The target was cytokinin riboside 5'-monophosphate phosphoribohydrolase from Phycisphaerae.

Target sequence: MKSIGVYCASSQNLEPCFHDAAKVIGRELATKNLSLVYGGGCIGLMGEVATVAAEHGGEVVGVITHKLVAHEQANEKCDELIVVDTMQERRTLMMQRSDGFIVLPGGIGTYEEFFEVLVGRQLGDHTKPIGIVNVDGYFDPLLAMLEHGIERNFMRPALRQLMFIDQCPDAVLDYVASGATDQPSPEDILPMHGTGPSPN

Starting nanobody (VHH), numbered sequentially rather than by an antibody scheme: QVQLVESGGGLVQPGRSLRLSCAASGYTIRGKIMAWYRQAPGKQRELVASIYGYGSTNYADSVKGRFTISRDNGKNTVYLQMNSLKPEDTAVYYCNVIWYNYWGQGTQVTVSS

All structures and binding effects described here were predicted by computation, not measured.

## Mutant 1: G31N

In predicted binding, the G31N mutant was essentially unchanged from the starting design, which remained the baseline. Glycine at this CDR1 position only grazed target D140, and asparagine did the same, so the added amide brought no substantial new contact.

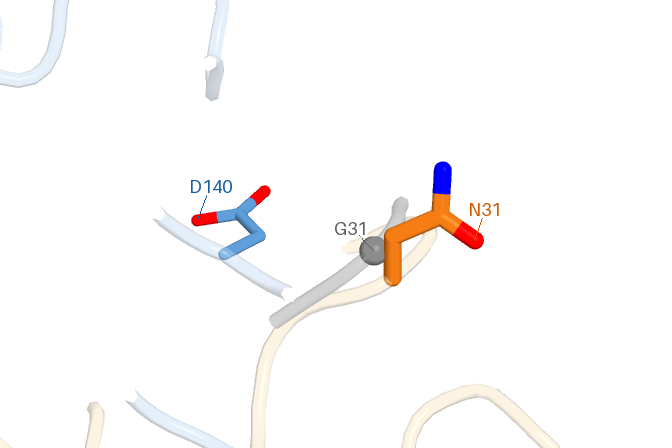
G31N beside target D140, with the old side chain in gray, the new one in orange and the target residue in blue. Only one of the repeated predictions is pictured each time, with dashes for its possible hydrogen bonds; a bond that most other predictions lack is treated as absent in the text.

## Mutant 2: Y52R

Modelling indicated that Y52R would probably compromise binding. The CDR2 tyrosine lay against target A144 and E147 and hydrogen-bonded to E151 and the H148 backbone. Arginine formed a salt bridge with target E151 and both packed against and hydrogen-bonded to H148, but lost A144 and E147. The new charge pair apparently did not make up for the ring's fit against this helix, and tyrosine was retained.

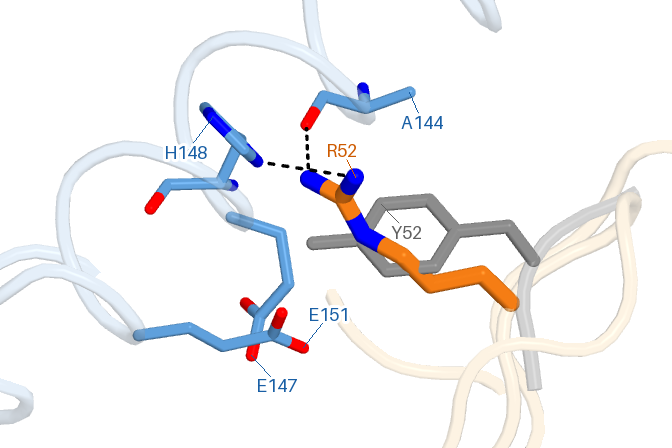
Y52R with target A144, E147, H148 and E151.

## Mutant 3: K32R, Y52R, Y100M

With K32R, Y52R and Y100M applied, binding was expected to weaken sharply. In the baseline, CDR1 K32 formed a salt bridge with target D140, while CDR3 Y100 hydrogen-bonded to target N134 and rested on I165 and D166. The mutant could not be placed reliably on the target and was discarded. Y52R had been unfavorable alone, but the further loss could not be apportioned among the substitutions.

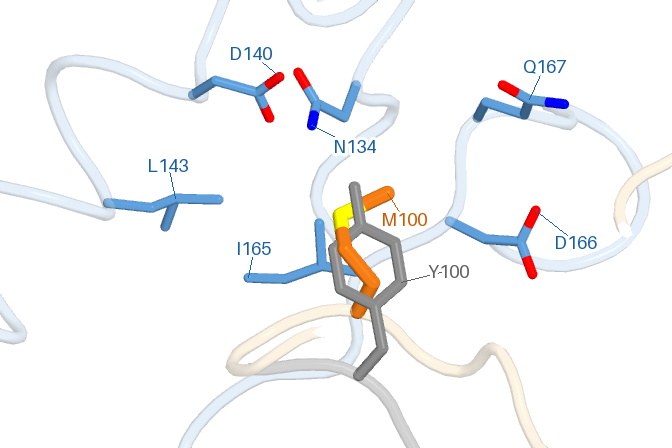
Y100M with target N134, D140, L143, I165, D166 and Q167.

## Mutant 4: Y102K

The Y102K mutant was computed to bind about as well as the baseline and was not carried forward. The CDR3 tyrosine had hydrogen-bonded to target D166, whereas lysine found no stable partner despite its complementary charge. Elsewhere, binder I98 gained packing against target R160. The hydrogen bond therefore seemed dispensable, or its loss was offset.

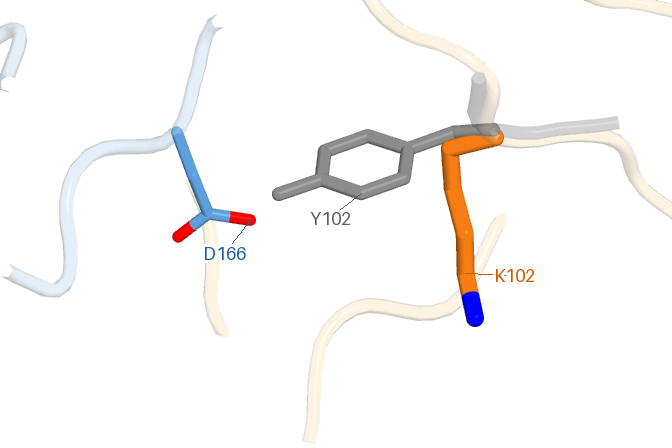
Y102K with target D166.

## Mutant 5: I33N, Y100W, Y102W

Combining I33N, Y100W and Y102W was predicted to compromise binding severely. CDR1 I33 had packed against target A144 and E147, and the two CDR3 tyrosines had met the target around D166. No dependable binding geometry emerged, and the baseline stood. A polar residue at position 33 or bulkier rings in CDR3 could have been responsible, but none was tested alone.

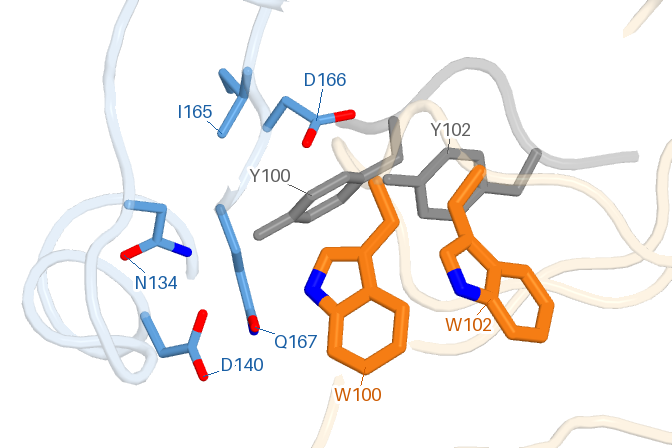
Y100W and Y102W with target N134, D140, I165, D166 and Q167.

## Mutant 6: I98P

When I98P was applied, modelled binding weakened greatly. The CDR3 isoleucine had leaned on target E147, while the proline mutant had no well-defined placement and was dropped. Proline restricts the backbone and lacks an amide hydrogen, so it may have distorted the loop that presented binder W99 and Y100.

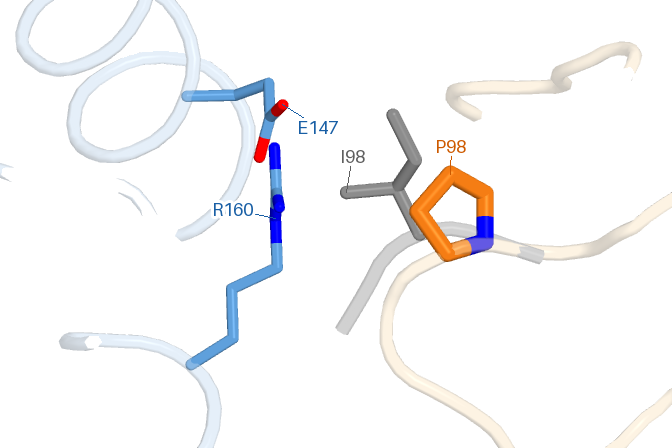
I98P with target E147 and R160.

## Mutant 7: Y100V

Predicted binding of the Y100V mutant was severely impaired. Tyrosine had spanned from target loop residue N134 to strand residues I165 and D166; with valine, the binder's position became uncertain. A short, branched side chain probably could not cover the surface that the aromatic ring had occupied. The baseline was kept.

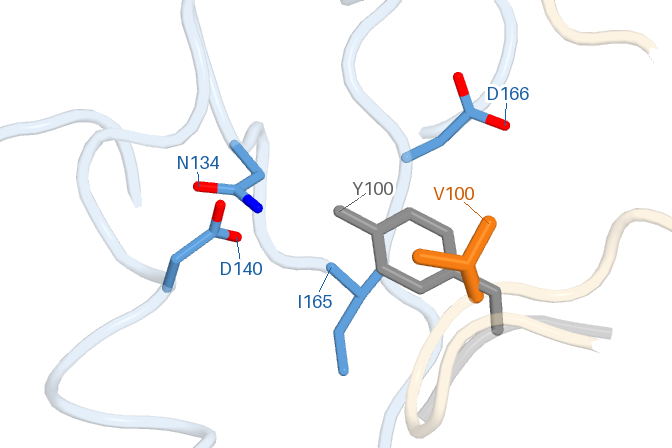
Y100V with target N134, D140, I165 and D166.

## Mutant 8: Y102F

Y102F was expected to compromise binding and was not adopted. Removing the hydroxyl eliminated the hydrogen bond to target D166 and left the ring only brushing that residue. Because lysine had lost the same bond without a clear penalty, that loss alone did not explain the result. The site may tolerate a polar group better than a wholly nonpolar ring.

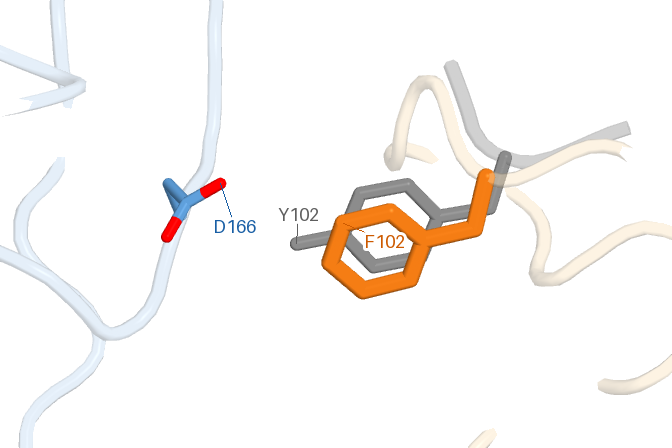
Y102F with target D166.

## Mutant 9: W99Q

With W99Q, the interaction was predicted to weaken drastically. The CDR3 tryptophan had nestled among target L143, L146, I150, R160, M163 and I165, with hydrogen bonds to E147 and the L143 backbone. The mutant yielded no trustworthy complex and was rejected. Glutamine can form hydrogen bonds, but it presumably could not replace the broad indole surface in this largely hydrophobic patch.

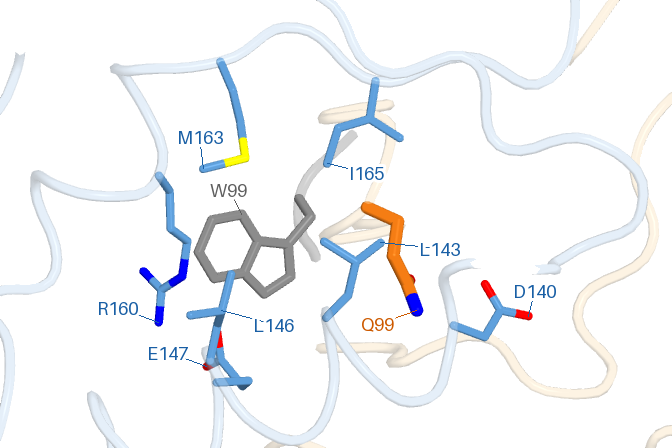
W99Q laid onto the baseline's pose, with target D140, L143, L146, E147, R160, M163 and I165.

## Mutant 10: G26L, N58G, Y100F

The mutant carrying G26L, N58G and Y100F showed impaired binding in the model and was set aside. In CDR1, leucine made only marginal contact with target Q167, as glycine had. In CDR2, N58G removed a hydrogen bond and most packing with target E151. Binder F100 lost the hydrogen bond to target N134 but packed against N134, L143, I165 and D166. The reduced E151 contact was a plausible cause, although it was not isolated.

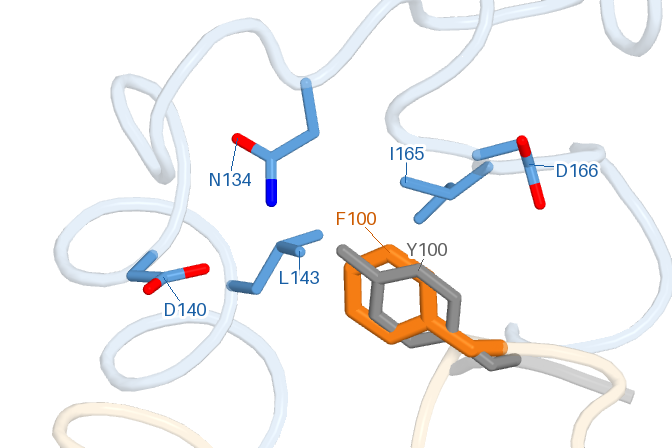
Y100F with target N134, D140, L143, I165 and D166.

## Mutant 11: Y52T

The calculations suggested that Y52T would compromise binding, so the baseline stayed in place. Threonine kept none of the tyrosine's contacts with target A144, E147, H148 and E151, and made no lasting new ones. Although it also carries a hydroxyl, it was probably too short to reach the helix.

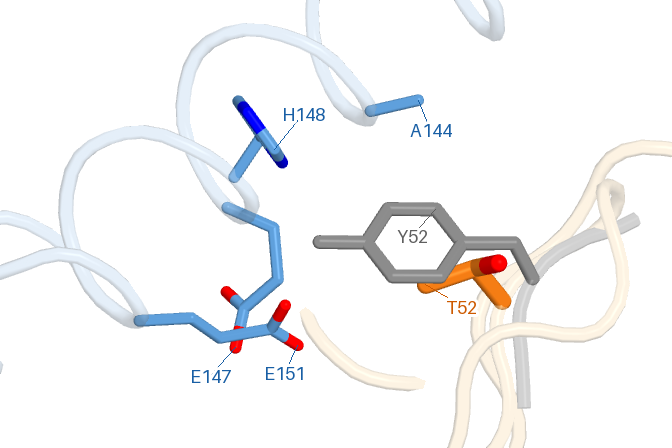
Y52T with target A144, E147, H148 and E151.

## Mutant 12: Y27I

When Y27I was applied, predicted binding strengthened, and this mutant became the baseline. The CDR1 tyrosine had packed against target loop residue Q167, which isoleucine only skimmed. The contacts did not explain the gain.

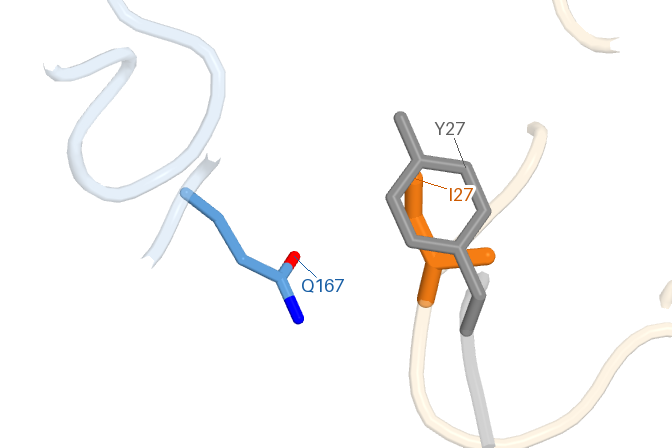
Y27I with target Q167.

## Mutant 13: I98R

Computed binding improved in the I98R mutant, and the substitution joined Y27I in the baseline. Arginine preserved the packing against target E147 while adding a salt bridge to it and a hydrogen bond to the target N200 backbone. Elsewhere, the hydrogen bond from binder N58 to target E151, seen in the starting design, was regained.

There were also possible costs. The new positive charge lay near target R160, and binder W99 lost its hydrogen bond to the target L143 backbone and its packing with L159. Pairing with E147 plausibly outweighed these, since arginine offers both an aliphatic stem for packing and a charged tip.

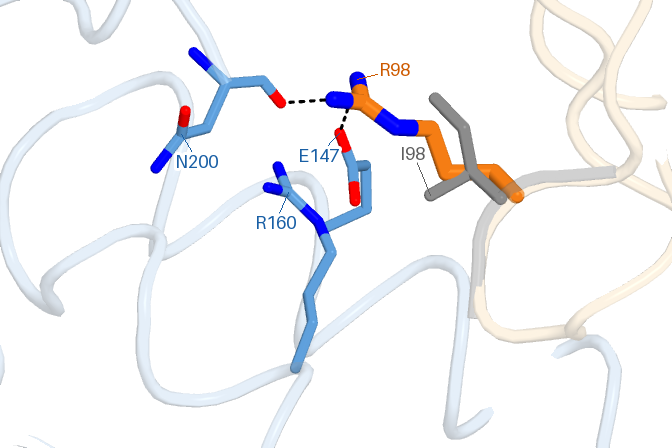
I98R with target E147, R160 and N200.

## Mutant 14: G31N, Y52H, Y100F

Together, G31N, Y52H and Y100F were predicted to improve binding, and all were carried forward. Binder N31 now packed against target D140. Binder H52 gave up target A144 and H148 but lay against E147 and E151 and kept a hydrogen bond to E151. Binder F100 again exchanged the hydrogen bond to target N134 for packing that extended to L143, and binder Y102 gained a hydrogen bond to the target Q167 backbone.

No single substitution could be credited: G31N had been neutral alone, Y100F had appeared in an unfavorable combination, and Y52H was never tested separately. Unlike arginine and threonine, however, histidine preserved an aromatic ring capable of hydrogen bonding, which may be why position 52 accepted it.

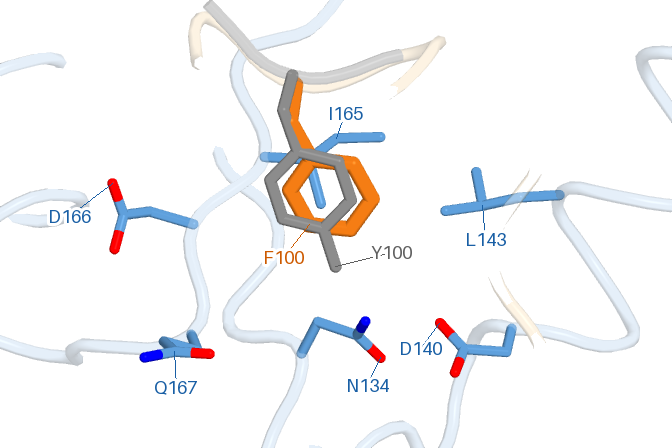
Y100F with target N134, D140, L143, I165, D166 and Q167.

## Mutant 15: I27Y, W99F, F100M

With I27Y, W99F and F100M applied, binding was expected to weaken greatly, and the baseline was retained. The mutant had no reliable orientation on the target. I27Y reversed a favorable substitution near target Q167, W99F shrank the ring in the hydrophobic patch and removed its hydrogen-bond donor for target E147, and F100M took away the ring lying on target I165 and D166. Any of these could have contributed.

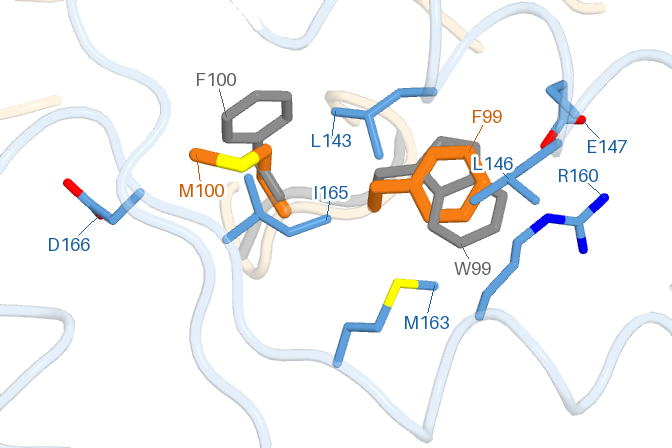
W99F and F100M with target L143, L146, E147, R160, M163, I165 and D166.

## Final design and target preferences

The best design was mutant 14, which carried Y27I, G31N, Y52H, I98R and Y100F. Its predicted binding was far better than that of the starting design, and its interface was modelled with confidence.

Final sequence: QVQLVESGGGLVQPGRSLRLSCAASGITIRNKIMAWYRQAPGKQRELVASIHGYGSTNYADSVKGRFTISRDNGKNTVYLQMNSLKPEDTAVYYCNVRWFNYWGQGTQVTVSS

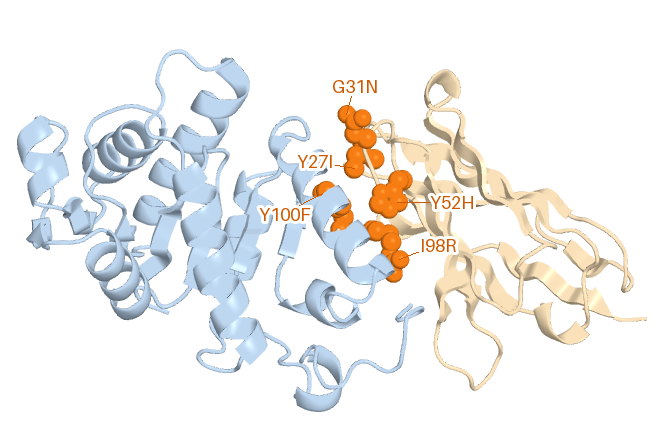
The whole final complex, with the target in pale blue, the binder in pale orange and side chains that differ from the start as orange spheres.

The predictions favored an aromatic CDR3 core, with tryptophan at binder position 99 against target L143, L146, I150, M163 and I165, and phenylalanine or tyrosine at position 100 reaching from target N134 to D166. Around this core, they favored charged or polar partners for the target's acidic helix: binder R98 for E147, K32 for D140, and N58 together with a hydrogen-bonding ring at position 52 for E151. The roles of K32 and N58 were inferred mainly from contacts, as neither was changed alone. At the periphery, isoleucine was preferred to tyrosine at binder position 27, and tyrosine or lysine to phenylalanine at 102.

The predictions argued most strongly against proline at binder position 98, glutamine at 99 and valine at 100, and also against arginine or threonine at 52. Added positive charge was not generally favorable despite the acidic surface. It improved predicted binding only at position 98, where the salt bridge formed while that residue's existing packing was kept.